# Editing a nanobody against a VapC ribonuclease

The target was a VapC toxin family PIN domain ribonuclease from unclassified Elusimicrobiota.

Target sequence: MEIIFVDTSAMYAYFDKSDNEHAITISQIQEIQIPLVTTNYVIDETITLLARNLGTHLAYKIGTDLLNEYFAKIIRVSLDDEKNALEILHKYSDKKFSFTDCISFAIMEKMKIKSAFSFDEHFKQYGKFIIIP

Starting nanobody, numbered sequentially: EVQLVESGGGLVQPGGSLRLSCAASGYDFDNFNYGWYRQAPGKGREFVAAILRSGLELYADSVKGRFTISRDNSKNTVYLQMNSLRAEDTAVYYCAAINYSEGRRTYWGQGTQVTVSS

Structure prediction before any mutation:
């Protein structure tokens, strides 16, 4: 079964109606018929951004759905995953990846996930995955 | 398993209104996001509106300001209020229930025809 990884940029755009990518994200998510996965690092970033930009009430309601995995399965990042991500950060030091990006890359490689739904150019710069849209 | 039955379609003049209903049956109504989609002759199925478990309402740009989605959890029913209807709104309208985390299981109704004609 094929799986699609969803990063912070796509997840946030789905929930924030004012995001420039909201309309395309809604359209694309409705067309995806295979499972969505993400990491607890992405969930952390997404809830933090929702609370900052849209207020804690909405962040709480959406965060509850996210933590209950009603949007995507959450991969819980291990210490070994973090160590591998740190190596990616070091290897690609010229690309200015965030640690969360490196976590996502390490998890996708470990689980052999080929596709990511992301608007973040870093996913293209890493160059190992099919990027949706 | 969720079963969806749409109702409320029909023939209406431009500028008119219709209210579509989607009665859901199954033991996990509250665990789904619900949406309305439509398919015009010769076109693919397109997104119209969705209502999330959180209560967040999402709309395609083509229907913003004219359509309102809602859900009544006590009746296991989703509604689409369609106002200011136009000829281009003519389509078969489908209700959908989606659980993204459980393999993106999408349940579809059989559809209800909406025809906007002068």
């Amino acid at each position: 079964m094929e799986i699609i990884f969803v990063d912070t940029s796509a997840m946030y755009a789905y929930f924030d109606k004012s995001d420039n990518e909201h309309a395309i994200t809604i359209s694309q998510i409705q067309e995806i018929q295979i499972p969505l996965v993400t990491t607890n690092y992405v969930i952390d970033e997404t809830i933090t951004l929702l609370a900052r930009n849209l207020g804690t009430h909405l962040a709480y309601k959406i965060g509850t759905d996210l933590l209950n995995e009603y949007f995507a399965k959450i991969i819980r990042v291990s210490l070994d995953d973090e160590k591998n991500a740190l190596e990616i950060l070091h290897k690609y030091s010229d690309k200015k990846f965030s640690f969360t990006d490196c976590i996502s890359f390490a998890i996708m490689e470990k689980m052999k996930i080929k596709s990511a739904f992301s608007f973040d150019e870093h996913f293209k710069q890493y160059g190992k995955f099919i990027i949706i849209p | 398993e969720v079963q969806l039955v749409e109702s409320g379609g029909g023939l209406v003049q431009p500028g008119g209104s219709l209210r579509l209903s989607c009665a859901a049956s199954g033991y996990d109504f509250d665990n789904f996001n619900y949406g309305w989609y439509r398919q015009a002759p010769g076109k693919g199925r397109e997104f119209v509106a969705a209502i999330l478990r959180s209560g967040l309402e999402l709309y395609a740009d083509s229907v913003k300001g004219r359509f309102t989605i809602s859900r009544d959890n006590s009746k296991n029913t989703v509604y689409l209020q369609m106002n200011s209807l136009r000829a281009e709104d003519t389509a078969v309208y489908y209700c959908a229930a989606i659980n993204y985390s459980e393999g993106r299981r999408t349940y579809w109704g059989q559809g209800t025809q909406v025809t906007v004609s002068s």

All structures and binding outcomes here were computed, and none was measured.

## Round 1: Ser31 and Ile56

The binder, initially without a reliable pose on the target, received serine in place of Asn31 (CDR1) and isoleucine in place of Leu56 (CDR2). It was predicted to be a comparable hit to the start, which remained the working design. Its placement stayed uncertain.

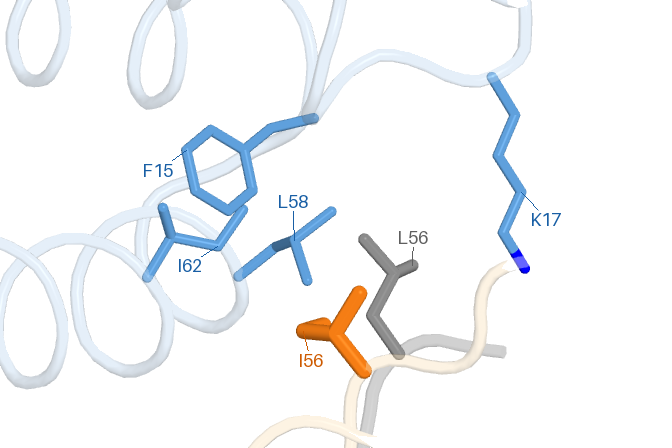
Binder Ile56 (orange) replaces leucine (gray), with target Phe15 and Ile62 (blue). In every panel, a dashed line is a polar contact in that particular model; the discussion ignores those that don't recur across predictions.

## Round 2: Leu102 and Tyr104

CDR3, its contacts unknown, took leucine in place of Glu102 and tyrosine in place of Arg104. The edits compromised predicted affinity and were dropped. No dependable structure explained why.

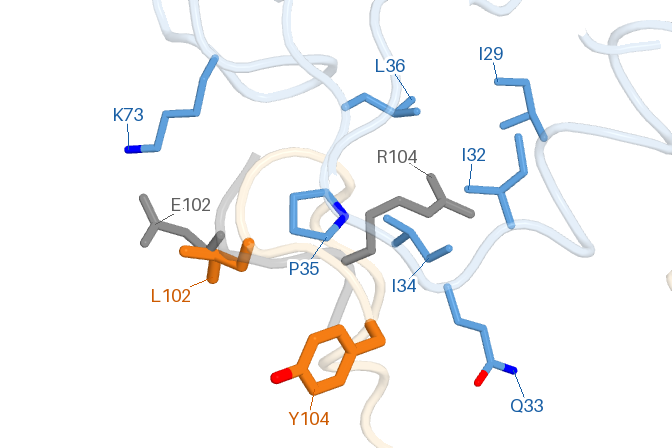
Binder edits Leu102 and Tyr104, with target Gln33 and Pro35.

## Round 3: Glu31 and Lys53

Next came glutamate in place of Asn31 and lysine in place of CDR2's Arg53, neither with known partners. Predicted affinity slipped, and both were discarded. Again there were no trustworthy contacts to interpret.

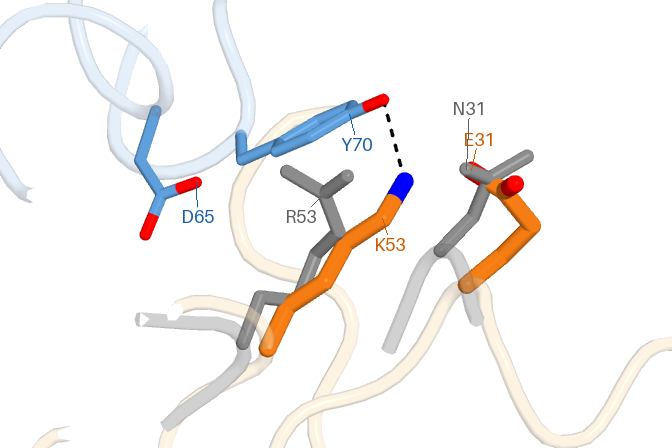
Binder edits Glu31 and Lys53, with target Asp65 and Tyr70.

## Round 4: Arg98 and Phe100

CDR3, still unplaced, received arginine in place of Ile98 and phenylalanine in place of Tyr100. The predicted consequence was a gain in binding, and this became the working design.

A defined pose emerged: Arg98 hydrogen-bonded to the backbone of target Gln30, and Phe100 lay against target Tyr70 and Phe71. Shedding a hydroxyl may have suited that aromatic patch, though either edit could have been responsible.

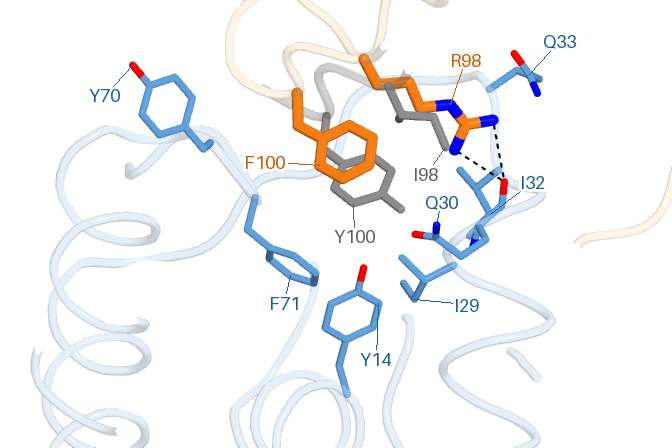
Binder edits Arg98 and Phe100, with target Gln30, Tyr70 and Phe71.

## Round 5: Gln54 and Arg101

The edits were glutamine in place of Ser54 (CDR2), which hydrogen-bonded to target Lys61 and Asp65, and arginine in place of Ser101 (CDR3), which paired backbones with target Glu69. Predicted binding came out far weaker than for the working design. The rejected variant had no settled pose, perhaps because longer side chains crowded these close contacts.

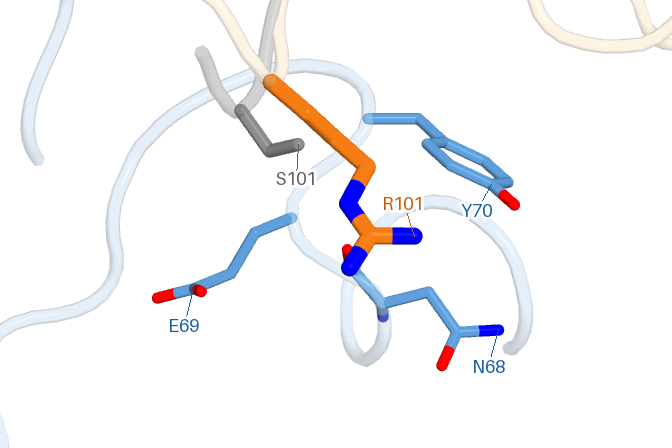
Binder edit Arg101, with target Asn68, Glu69 and Tyr70.

## Round 6: Pro100 and Ser104

This round put proline in place of Phe100 and serine in place of Arg104. Phe100 had touched the aromatic patch, while Arg104 hydrogen-bonded to the target backbone at Ile29, Ile32 and Ile34. The variant was a far weaker predicted hit and was dropped. Its pose was unresolved, plausibly because proline lacks an aromatic ring and serine lacks arginine's reach.

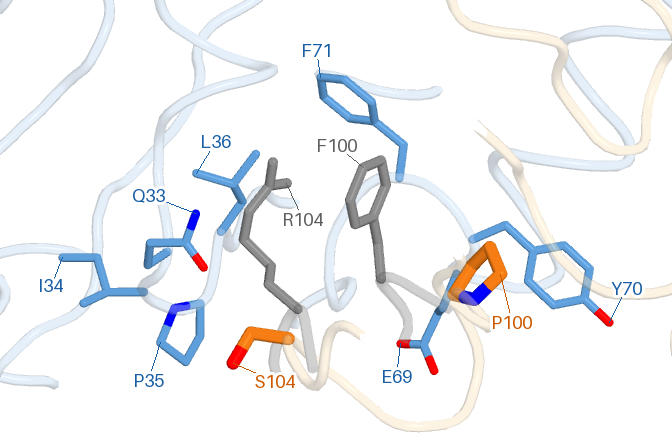
Binder edits Pro100 and Ser104 laid onto the earlier pose, with target Ile34 and Phe71.

## Round 7: Asn52 and Tyr100

The binder took asparagine in place of Leu52 (CDR2), which grazed target Tyr14, Phe15 and Asp65, and tyrosine in place of Phe100 at the aromatic patch. The pair severely compromised predicted affinity and was discarded. No clear pose remained, suggesting that polar groups suited this largely hydrophobic surface poorly.

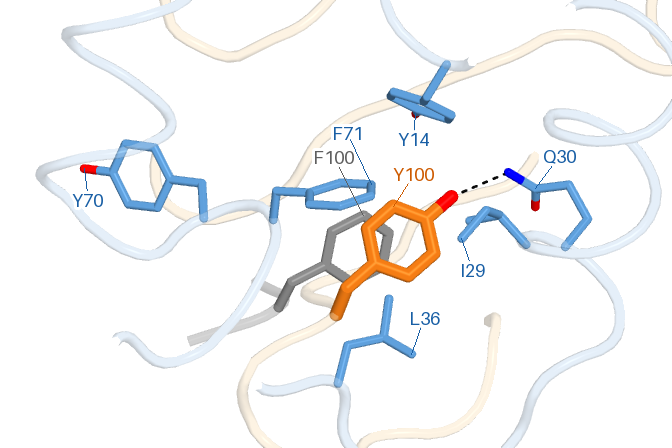
Binder edit Tyr100, with target Tyr70 and Phe71.

## Round 8: Lys53 and Thr98

Lysine went in place of Arg53, which formed a salt bridge with target Asp65 and touched Tyr70, and threonine in place of Arg98, the partner of target Gln30. Modelled affinity fell, so neither stayed. Placement became uncertain; threonine was probably too short to reach the target backbone.

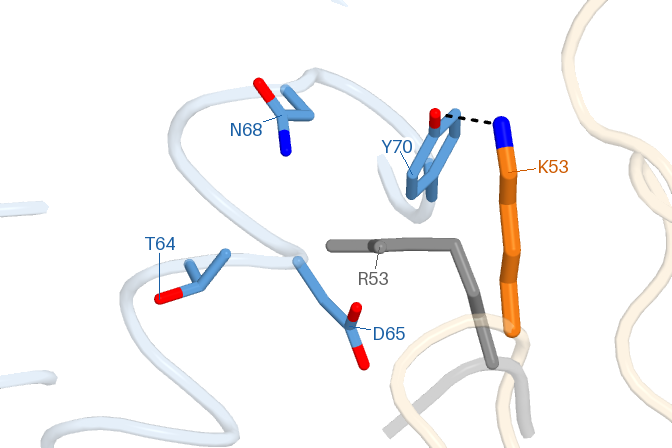
Binder edit Lys53, with target Asp65 and Tyr70.

## Round 9: Trp52, Ala101 and Leu103

The edits were tryptophan in place of Leu52, alanine in place of Ser101 and leucine in place of Gly103. Leu52 had brushed target Tyr14, Phe15 and Asp65, Ser101 had bonded to target Glu69, and Gly103 had skimmed target Gln33. The computed effect on binding was a gain, and all three entered the working design.

Trp52 hydrogen-bonded to target Tyr14 and nestled among Tyr14, Phe15, Asp65, Tyr70 and Phe71. Ala101 met target Ala72 and Lys73, while Leu103 covered target Gln33 and Pro35. Framework Tyr37 gained a hydrogen bond to target Gln30, and Arg98 took over the bond to target Ile32 as Arg104 loosened. Fuller hydrophobic packing probably helped, though no edit was isolated.

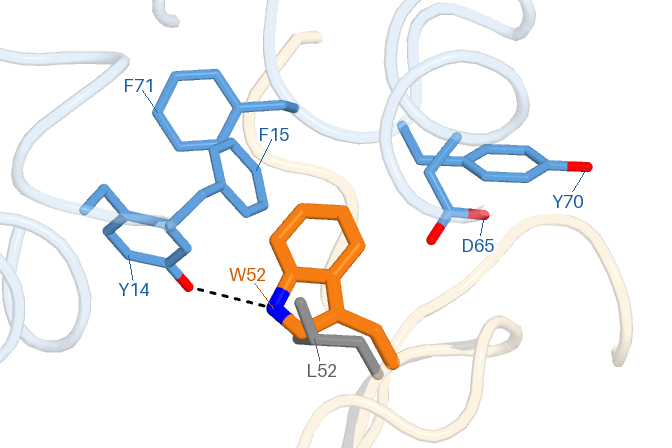
Binder edit Trp52, with target Tyr14, Phe15 and Phe71.

## Round 10: Ala53 and Ile100

Alanine went in place of Arg53, which rested on target Tyr70, and isoleucine in place of Phe100. That phenylalanine now contacted target Ile29, Gln30, Leu36 and Phe71, pairing backbones with Leu36 and Tyr70. Predicted binding came out far weaker, and both were dropped. No reliable pose survived; branched isoleucine may have fitted poorly where a flat ring had sat.

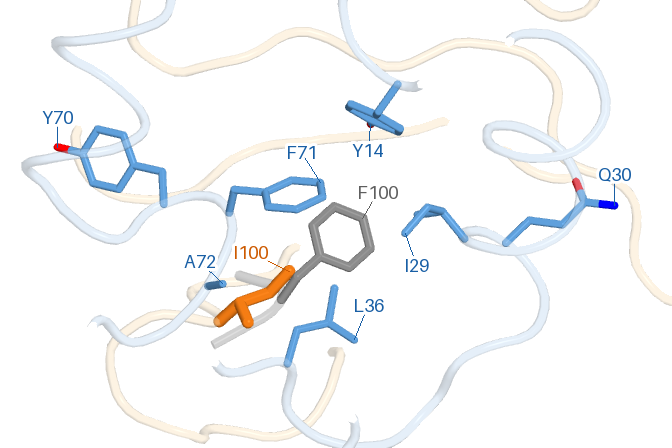
Binder edit Ile100, with target Ile29, Leu36 and Phe71.

## Round 11: Phe52 and Leu98

Next came phenylalanine in place of Trp52, bonded to target Tyr14, and leucine in place of Arg98, bonded to target Gln30 and Ile32. This binder was a much weaker predicted hit and was set aside. It could not be placed reliably, possibly because neither new side chain donates hydrogen bonds.

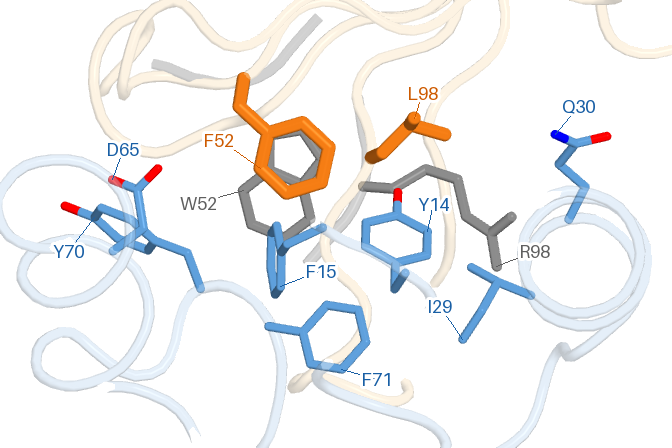
Binder edits Phe52 and Leu98, with target Tyr14 and Gln30.

## Round 12: Asp33, Ile56 and Ser58

The binder received aspartate in place of Asn33 (CDR1), isoleucine in place of Leu56 and serine in place of Leu58 (CDR2). Asn33 had grazed target Tyr70, Leu56 had touched target Phe15, and Leu58 target Tyr14 and Ile26. The edits sharply compromised predicted affinity and were rejected. The pose became indefinite, perhaps through losing Leu58's hydrophobic packing.

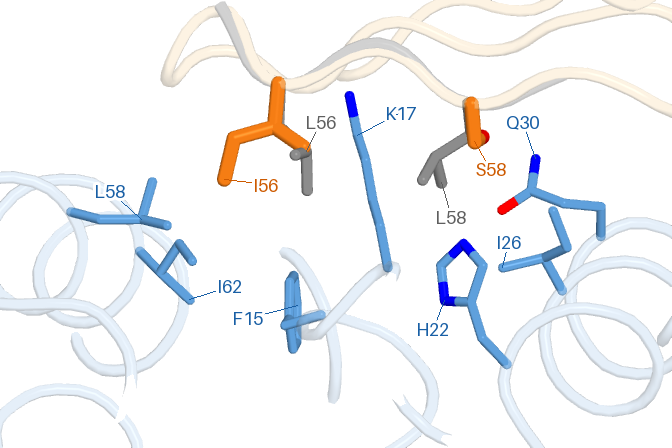
Binder edits Ile56 and Ser58 laid onto the earlier pose, with target Phe15 and Ile26.

## Round 13: Tyr32, Asp57 and Tyr58

This round put tyrosine in place of Phe32 (CDR1), aspartate in place of Glu57 (CDR2) and tyrosine in place of Leu58. Phe32 had no steady partner, Glu57 brushed target Lys17, and Leu58 lay against target Tyr14 and Ile26. Predicted affinity slipped, leaving the working design unchanged.

Asp57 nevertheless formed a salt bridge with target Lys17, and Tyr58 additionally reached target Phe15, Lys17 and His22, while Tyr32 stayed unengaged. These richer contacts did not explain the loss.

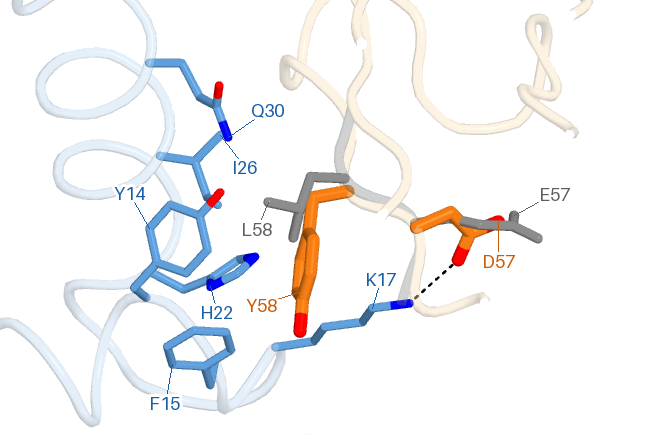
Binder edits Asp57 and Tyr58, with target Lys17, His22 and Ile26.

## Round 14: Ile54, Lys98 and Ser103

The edits were isoleucine in place of Ser54, lysine in place of Arg98 and serine in place of Leu103. Their respective target partners had been Lys61 and Asp65, Gln30 and Ile32, and Gln33 and Pro35. The predicted result was a large loss of binding, and none was kept.

Ile54 touched target Lys61 and Ile62 but lost the Asp65 hydrogen bond, Lys98 held only target Gln30, and Ser103 disengaged. Each lost interaction may have contributed.

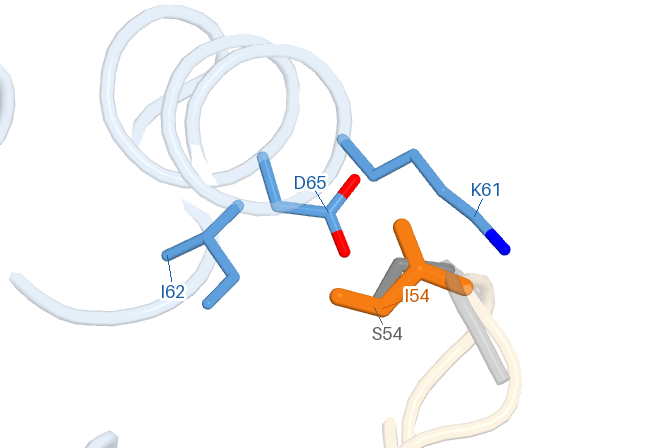
Binder edit Ile54, with target Lys61, Ile62 and Asp65.

## Round 15: Leu31, His50 and Tyr98

Leucine went in place of Asn31, histidine in place of Ala50 (CDR2) and tyrosine in place of Arg98. Asn31 had touched target Tyr70, Ala50 had skimmed target Gln30, and Arg98 had held the target backbone. Modelled binding came out far weaker, and the edits were dropped. No clear pose emerged; bulky rings may have crowded target Gln30.

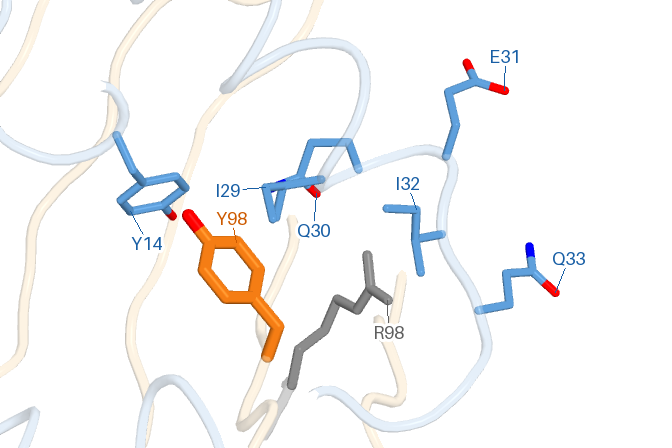
Binder edit Tyr98, with target Gln30 and Ile32.

## Round 16: Trp58 and Leu100

The binder took tryptophan in place of Leu58, beside target Tyr14 and Ile26, and leucine in place of Phe100, among target Ile29, Leu36 and Phe71. It was a far weaker predicted hit and was discarded. Its placement was uncertain, perhaps because these hydrophobic sites also required the original shapes.

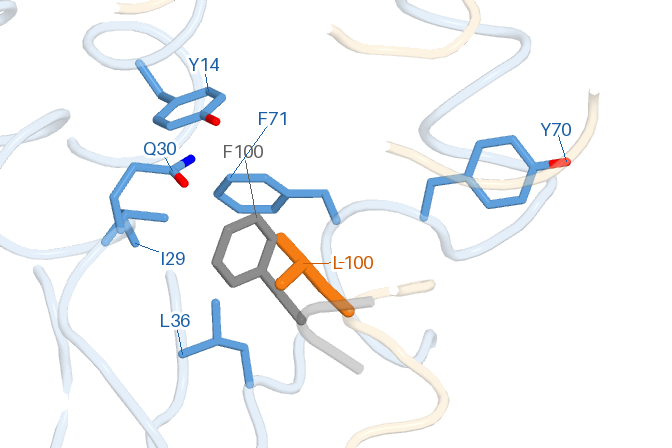
Binder edit Leu100, with target Ile29, Leu36 and Phe71.

## Round 17: Tyr32 and Asp102

Tyrosine went in place of Phe32 and aspartate in place of Glu102, neither previously in steady contact. The edits boosted predicted affinity and joined the working design.

Tyr32 leaned on target Tyr70, Asp102 grazed target Pro35, and Phe100 additionally reached target Ile32. The extra packing may have helped, but Tyr32 had made no steady contact in round 13, so context probably mattered.

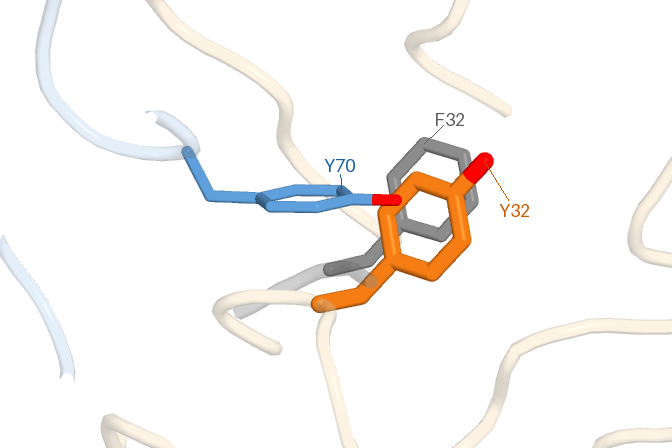
Binder edit Tyr32, with target Tyr70.

## The resulting design

Round 17 gave the best design, predicted to bind far better than the start. It carried Tyr32, Trp52, Arg98, Phe100, Ala101, Asp102 and Leu103.

Final sequence: EVQLVESGGGLVQPGGSLRLSCAASGYDFDNYNYGWYRQAPGKGREFVAAIWRSGLELYADSVKGRFTISRDNSKNTVYLQMNSLRAEDTAVYYCAARNFADLRRTYWGQGTQVTVSS

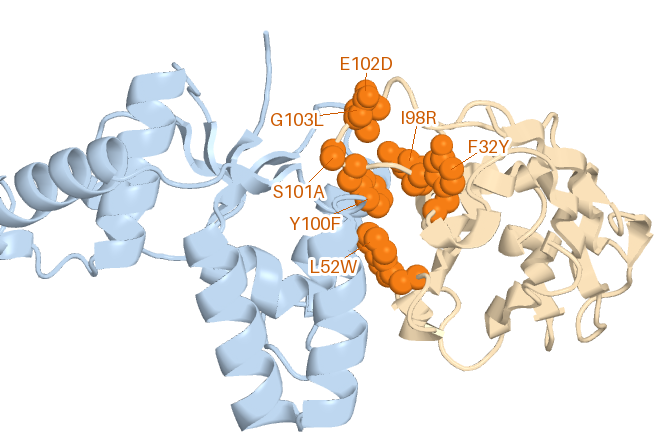
The final complex, with the target pale blue, the binder pale orange and changed side chains as orange spheres.

## What this target wants

The predictions favored aromatic binder residues around target Tyr70 and Phe71: phenylalanine at 100, tryptophan at 52, which also hydrogen-bonded to target Tyr14, and, less certainly, tyrosine at 32. They favored arginine at 98 to reach the target backbone at Gln30 and Ile32, and a small hydrogen-bonding serine at 54 for target Asp65. Binder leucines 56, 58 and 103, Ala101, and framework Tyr37 and Phe47 supplied surrounding packing.

The predictions disfavored replacing binder Arg98 or Phe100, shrinking Trp52, enlarging Ser54, or exchanging Leu58 for serine or a large ring. Because edits always came in groups, these preferences remained inferences.